The target is an AraC family ligand binding domain-containing protein from Bacteroidaceae.

Target sequence: MTRLPRHRVSDISETGIRLRLFSPDNIRETPVNYVHQDDYYIFGFIESGTCNIRIDFKDYELAVNKTALILPGQVHCFTHSDQLSAYLLMIDSVFVEETSQRAFEQYTLTSQLICLSPQQQFSIAAITSSP

Starting minibinder: NKYENIIYQKIKKAILAAKNPEFYEFWKELNKEMTKEYFKTDDPKEKEKIYNKYMKKLIEKYGKELEKIFKKSGKTEEQLLIEFLLYLLASSKN

Computed backbone of the complex, before any changes:
Amino acid sequence: MTRLPRHRVSDISETGIRLRLFSPDNIRETPVNYVHQDDYYIFGFIESGTCNIRIDFKDYELAVNKTALILPGQVHCFTHSDQLSAYLLMIDSVFVEETSQRAFEQYTLTSQLICLSPQQQFSIAAITSSP
Amino acid sequence: NKYENIIYQKIKKAILAAKNPEFYEFWKELNKEMTKEYFKTDDPKEKEKIYNKYMKKLIEKYGKELEKIFKKSGKTEEQLLIEFLLYLLASSKN
Repeated sequence: MTRLPRHRVSDISETGIRLRLFSPDNIRETPVNYVHQDDYYIFGFIESGTCNIRIDFKDYELAVNKTALILPGQVHCFTHSDQLSAYLLMIDSVFVEETSQRAFEQYTLTSQLICLSPQQQFSIAAITSSP
Repeated sequence: NKYENIIYQKIKKAILAAKNPEFYEFWKELNKEMTKEYFKTDDPKEKEKIYNKYMKKLIEKYGKELEKIFKKSGKTEEQLLIEFLLYLLASSKN
């Protein structure tokens, strides 16, 4: 049987944490549009524009006030984007202690998206911005 | 580890901004002022001086609060990032 592609933490970073940037001006960095899973966590933050993603058989629309949480092993792909400026924060599960893993898992039982206030959007940008 | 230290400082600012509205407003205004000066020059040395000037202002007013976040937790940069992300989950209104 053909196996789904599984992306490994070693493919993303020696340190186990990586930030990828997407923008309309940088067509060489495009979201992964085939069905796959990862062995790491993804937090997707939209800076501007929109995109659509399918996660575990459900479709979601991402926007600046909604980030996506994708757990290790969740099957997903991007399906469409419109003037997307975004970043993906990818984190090795070794940094996530068991109680935190359970909290992320419990959250995704009822939701896949995290709604952000303007203050929270600004604080996330502080993590990703250059000085 | 210079990169790790830079990420660590960014995480501390993000946590403080998420929890402290006064810091959030101060940092937002400071960043606007720094950006205006930063793009008035192409000289890398002048850019560095501008960045250091504004970081000094930030540290003078909020340095103690930023240091408390690390010392209080005793946690690595990665652990602080995870706590910040858990905070986002807990405050979500889905």

All structures and binding effects below come from computation, and none should be taken as an experimental result.

Relative to the starting design, N20M with P21F makes the predicted interaction with the target weaker. Binder N20, in a loop, and P21, at the start of helix 2, only graze target Q119. The variant cannot be placed reliably on the target, so contacts offer no explanation. Asparagine and proline often help start a helix, and two large hydrophobic residues may do that job less well. The starting design remains the incumbent.

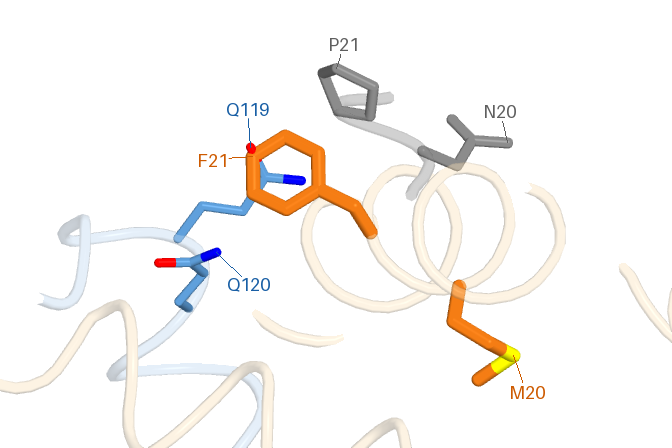
N20M and P21F are overlaid on the earlier pose near target Q119 and Q120, with old side chains gray, new ones orange and target residues blue. These views use one predicted model apiece and draw its polar contacts as dashes; the text goes by what most predictions agree on, which may be fewer bonds.

In silico, the affinity of the A18L, L86T, L89I variant improves over the incumbent. In binder helix 1, A18 offers a backbone hydrogen bond to target Q119, whereas the longer leucine lies against Q120 and S123. In helix 4, L86T trades packing against target S100 and F104 for a hydrogen bond to S100, a natural partner for a hydroxyl. L89I keeps target F104, Y107 and I114 while exchanging L69 for F43. Any of these could contribute, and all three substitutions carry forward.

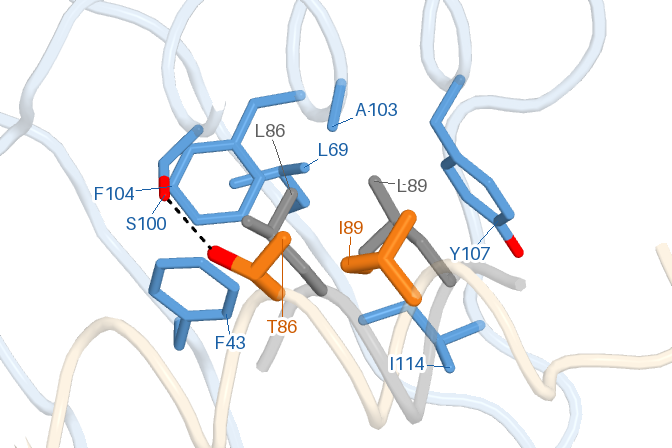
L89I and L86T are shown with target F43, L69, S100, F104, Y107 and I114.

The Y24H, L88Y variant is built from this new incumbent and is predicted to be a far weaker binder. In the incumbent, Y24 on helix 2 rests against target Q119 and F122, while binder L88 on helix 4 fits against target F45, Q120 and I124. The variant has no trustworthy pose. Tyrosine may be too bulky and polar for the leucine's site, but the histidine could also be responsible.

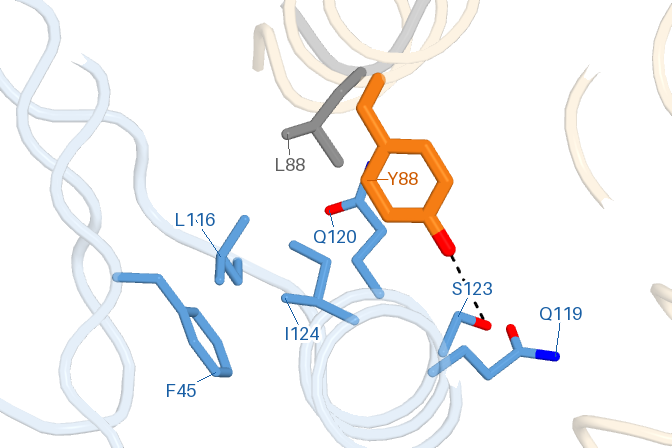
L88Y is shown among target F45, L116, Q120 and I124.

A14F, L88I and K93R together are expected to leave the binder holding the target far less tightly. Binder A14, on helix 1, sits against target S123 and I127, close enough for a backbone hydrogen bond to S123, so a phenyl ring plausibly has no room. L88I moves a branch point next to the backbone at a packed site, and binder K93, in the tail, only brushes target C115. With no dependable pose for the variant, crowding remains a guess.

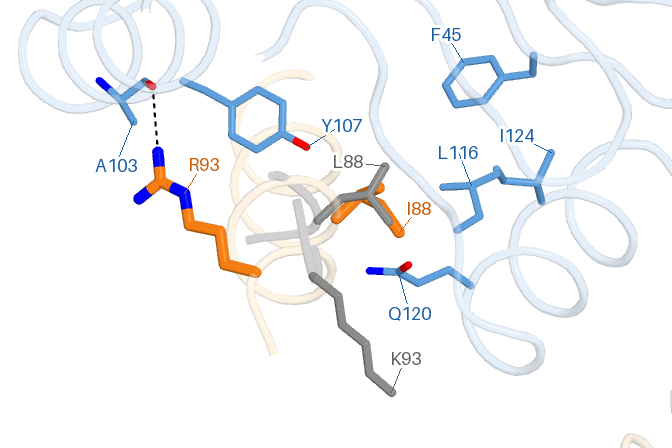
L88I and K93R are shown with target F45, Y107, L116, Q120 and I124.

According to the prediction, the T35N, Y87E variant binds the target better than the incumbent. Neither binder position, 35 on helix 2 or 87 on helix 4, makes a persistent contact with the target before or after, so the contacts do not explain the gain. An effect on the binder's own fold or surface charge is possible. Both substitutions are kept.

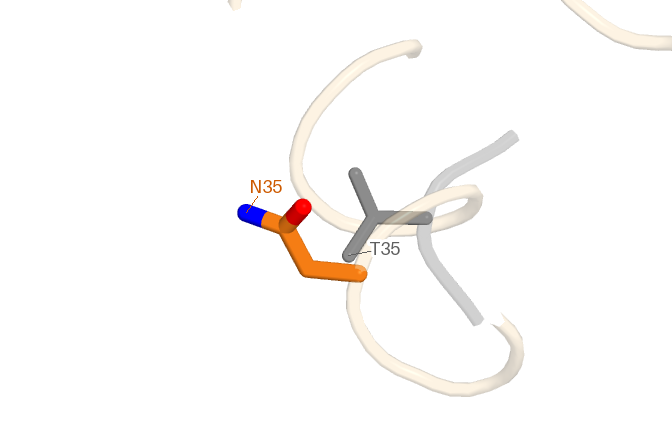
T35N is shown, with no target residue near enough to draw.

Compared with that updated incumbent, E78Q with F84M makes the modelled interaction far weaker. Both sit on binder helix 4. E78 lies against target I17 and F95, and glutamine retains only I17. Binder F84 spans target S123, I124 and I127, and methionine retains only I127. Binder L85 also loses target L89. A flexible chain seems to cover this target helix less well than a broad ring, although the lost charge may matter too.

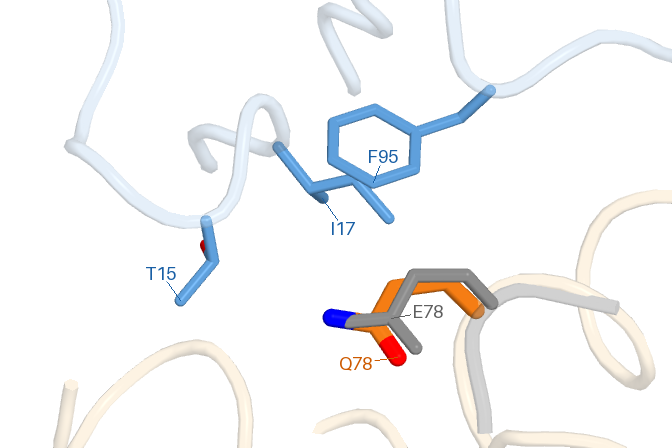
E78Q is shown beside target T15, I17 and F95.

The computed affinity of the L18A, I89L variant declines sharply relative to the incumbent. Alanine at binder position 18 gives up the hydrogen bond to target Q119 and the packing against Q120, and scarcely reaches S123. Leucine at binder position 89 loses target F43. Since this reverses two earlier substitutions while leaving binder T86 in place, it suggests that L18, I89 or both matter in their own right.

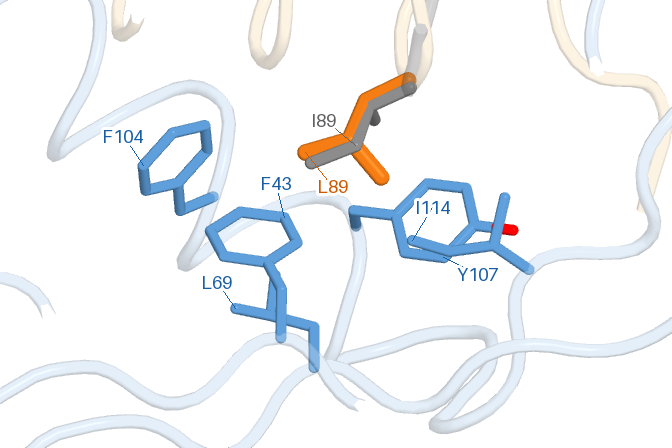
I89L is shown with target F43, L69, F104, Y107 and I114.

Made from the same incumbent, the L18S, Y24K variant is predicted to be much the weaker binder. Binder L18 and Y24 together cover target Q119, Q120, F122 and S123, all on one helix. No reliable pose emerges for the variant. A small polar serine and a flexible charged lysine would presumably provide less packing surface there than a leucine and an aromatic ring.

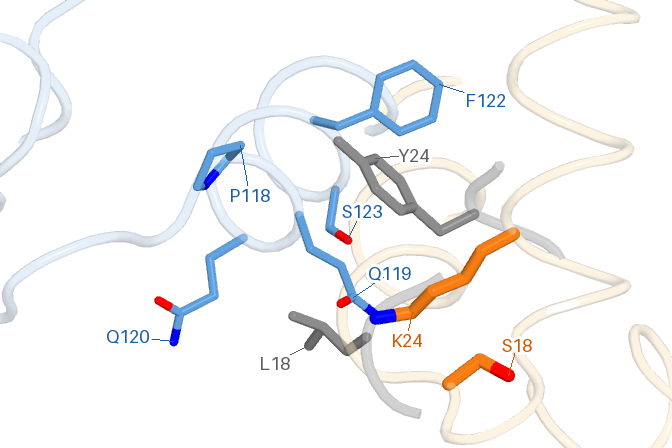
L18S and Y24K are overlaid on the earlier pose near target Q119, Q120, F122 and S123.

W27F with N31Y is expected to leave the binder attached much less tightly. On binder helix 2, W27 reaches target F122 and A126, while the smaller phenylalanine reaches only F122. Binder N31 skims target F122, and tyrosine finds no lasting contact despite its size. The binder also shifts on the target, so the cost may extend beyond the trimmed ring.

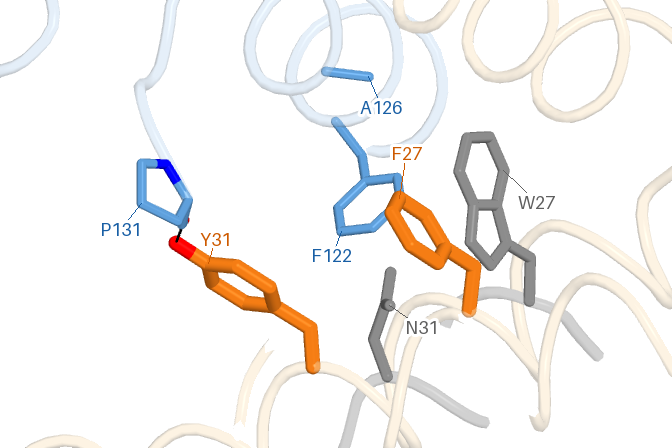
N31Y and W27F are shown with target F122, A126 and P131.

By the prediction, the A14E, A17I, L85M variant binds far worse than the incumbent. Binder A14 and A17 make backbone hydrogen bonds to target S123 and Q119 respectively, and larger side chains could obstruct that close approach. On helix 4, binder L85 nestles among the hydrophobic target residues F43, L89 and F104, where methionine may fit differently. The variant's placement is too uncertain to tell these effects apart.

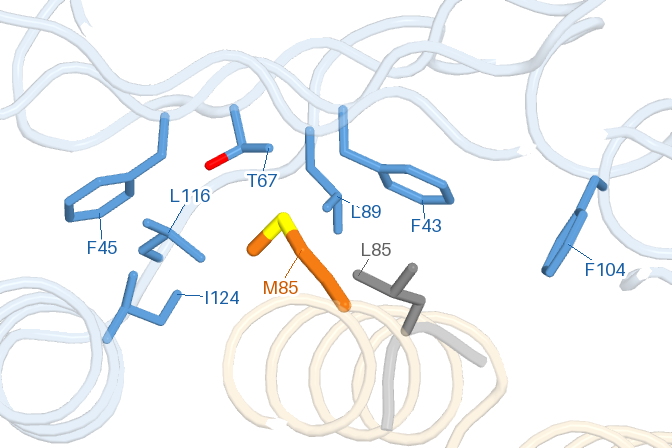
L85M is shown among target F43, F45, L89, F104 and I124.

Relative to the incumbent, L18F, P21M and I89K make the predicted interaction far weaker. The variant has no credible pose, so only the old contacts can guide us. Binder I89 sits among target F43, F104, Y107 and I114, where burying a lysine's charge should be costly. The other substitutions put a ring where binder L18 meets target Q120 and S123 and remove the proline near target Q119, so lysine cannot take all the blame.

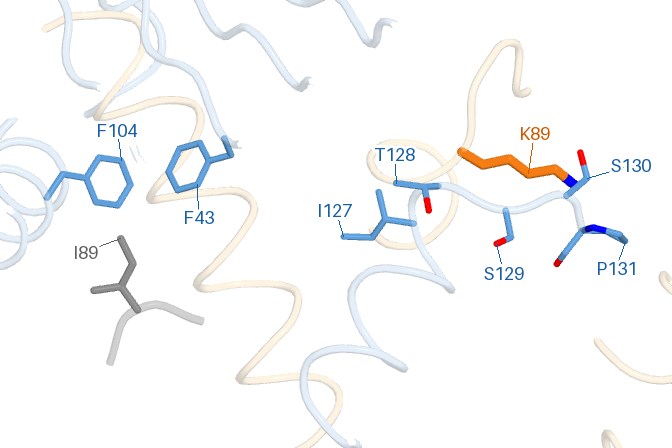
I89K is overlaid on the earlier pose, with target F43, F104 and I127 through P131 drawn.

In silico, affinity for the A14G, Y38W, L88A variant falls far below the incumbent's. Glycine at binder position 14 only grazes target S123, A126 and I127, and may loosen helix 1. Binder L88 presses against target L116, Q120 and I124, whereas alanine makes only glancing contacts. Y38W, on helix 2, preserves contact with target P131. The pose moves, and binder A17 and L18 lose their backbone hydrogen bonds to target Q119, consistent with an underfilled interface.

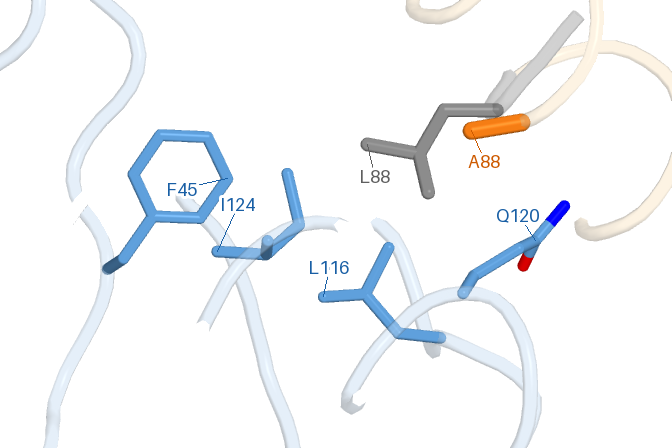
L88A is shown with target F45, L116, Q120 and I124.

The L18I, I89F variant, also built from the incumbent, is modelled as a far weaker binder. Isoleucine at binder position 18 keeps target Q119 and S123 but loses Q120. Phenylalanine at binder position 89 keeps the old partners and adds target T67, A68 and L69. However, binder L81 loses target I17, binder L85 loses target L89, and binder L88 loses its hydrogen bond to target Q120. The ring may gain its contacts at the expense of how the rest of helix 4 sits.

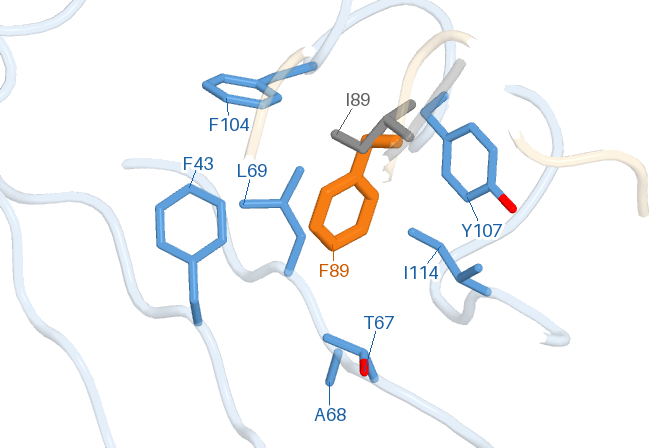
I89F is shown with target F43, T67, A68, L69, F104, Y107 and I114.

K13Y with S91T is expected to leave the binder holding the target far more tightly. Binder position 13, on helix 1, has no stable target contact as either residue, and position 91, on helix 4, hydrogen bonds to target Q120 either way. The new contacts lie near the binder's N-terminus: I6 now meets target L19, and binder I7 both lies against target I127 and forms a backbone-to-backbone hydrogen bond with it. Meanwhile, binder A14 loses target I127 and binder I89 loses target F43. The benefit looks indirect and cannot be assigned to one substitution. Both enter the incumbent.

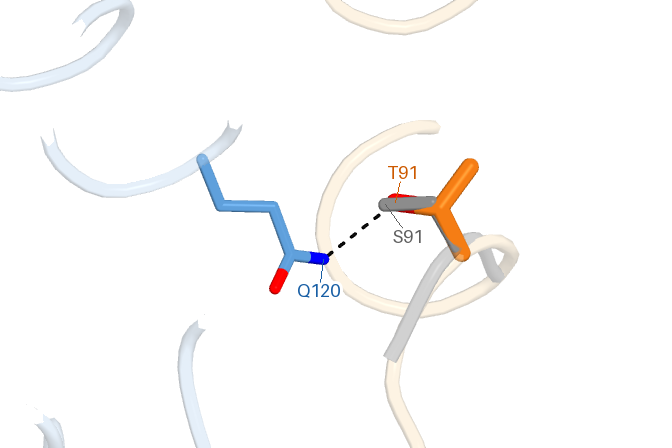
S91T is shown beside target Q120.

According to the prediction, the E4K, I7L, T86A variant binds far worse than this new incumbent. In the binder's N-terminal loop, E4K reverses a charge and loses contact with target L21. I7L loses target S129 and the backbone hydrogen bond to I127, which it now only brushes. T86A removes the hydroxyl and the hydrogen bond to target S100. Binder I6 also lets go of target L19, so both the loop and helix 4 may contribute to the loss.

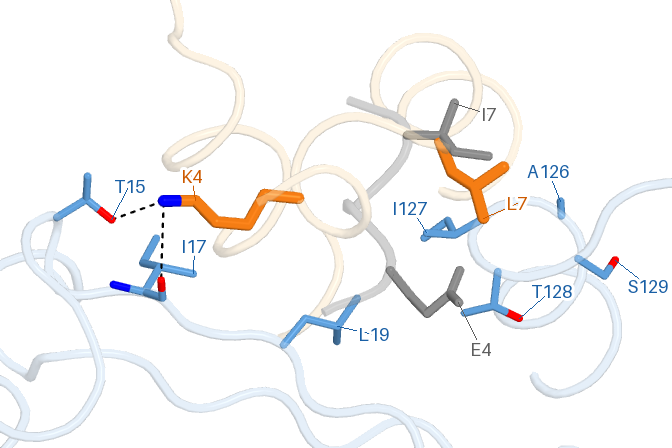
I7L and E4K are shown with target I17, L19, I127 and S129.

Against the incumbent, W27F with E77P makes the computed interaction far weaker. Here phenylalanine keeps the tryptophan's partners, target F122 and A126, and binder position 77 has no sustained target contact either way. Yet binder I6 and I7 lose their hold on target L19 and I127. Proline could disturb helix 4, or the smaller ring could alter the binder's packing. W27F fares badly here as it does with N31Y, but neither pairing isolates it.

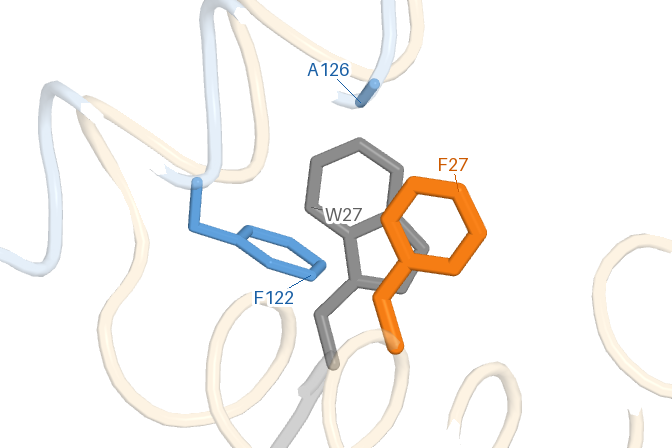
W27F is shown with target F122 and A126.

The modelled affinity of the Y51W, L80A variant declines relative to the incumbent. Either aromatic at binder position 51, on helix 3, rests on target P131, and binder position 80, on helix 4, has no regular target partner. Again binder I6 and I7 release target L19 and I127, although binder A14 regains target I127. Changed packing within the binder may be responsible, as the local contacts show no loss.

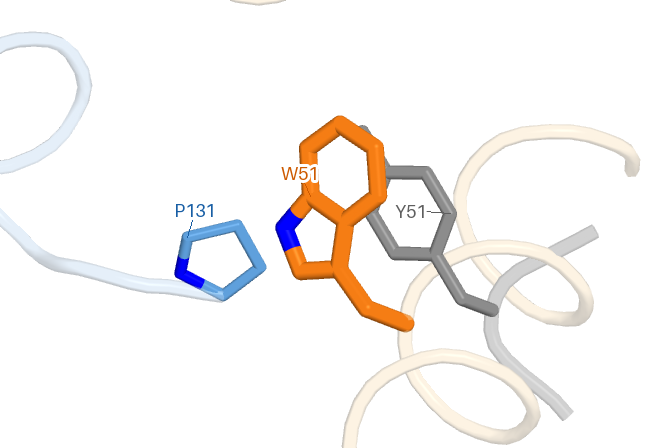
Y51W is shown beside target P131.

The A17K, Y38D variant is built from the incumbent and is predicted to be by far the weaker binder. Binder A17 hydrogen bonds through its backbone to target Q119, and binder Y38 lightly touches target P131. The variant cannot be positioned with any certainty. A long lysine may crowd the approach of helix 1, while aspartate removes an aromatic surface and tends to destabilize helices.

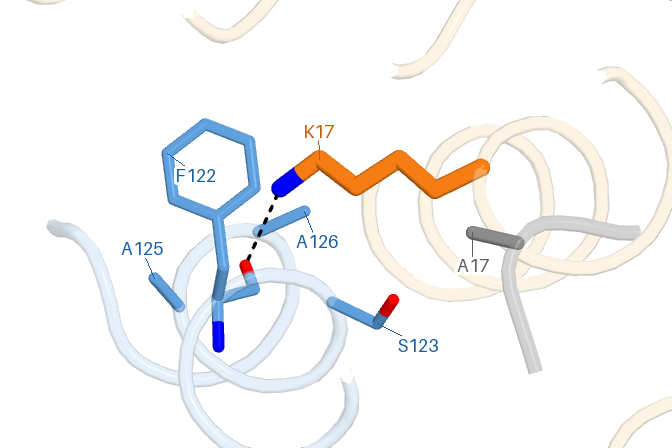
A17K is shown with target F122, S123, A125 and A126.

The best design overall is the incumbent produced by K13Y and S91T, which also carries A18L, T35N, L86T, Y87E and L89I. It is predicted to bind far better than the start, and its interface is modelled with confidence.

Final sequence: NKYENIIYQKIKYAILALKNPEFYEFWKELNKEMNKEYFKTDDPKEKEKIYNKYMKKLIEKYGKELEKIFKKSGKTEEQLLIEFLTELIATSKN

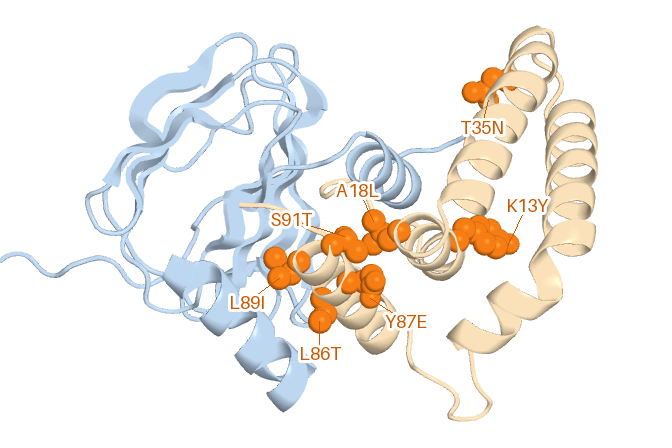
The whole final complex is shown with the target pale blue, the binder pale orange and the side chains that differ from the start as orange spheres.

For this target, the predictions favor a binder whose helix 4 presents a closely fitted hydrophobic face. That means F84 against target S123, I124 and I127, and medium aliphatic side chains at binder positions 81, 82, 85, 88 and 89 against the surface formed by target I17, F43, L89, I91, F104, I114 and L116. At the edges, binder T86 and T91 supply hydrogen bonds to target S100 and Q120.

Along the target helix from Q119 to I127, the favored binder has small alanines at 14 and 17, leucine at 18, and the aromatics Y24 and W27 around target F122. Its N-terminal I6 and I7 engage target L19 and I127, contacts that come and go with distant substitutions and are worth checking after any change.

The predictions argue against bulk, charge or glycine at binder position 14, larger residues at 17, replacing the leucine at 18 or 88, shrinking W27, and lysine or phenylalanine at 89. All of these are tested alongside other substitutions, so treat them as inferred preferences.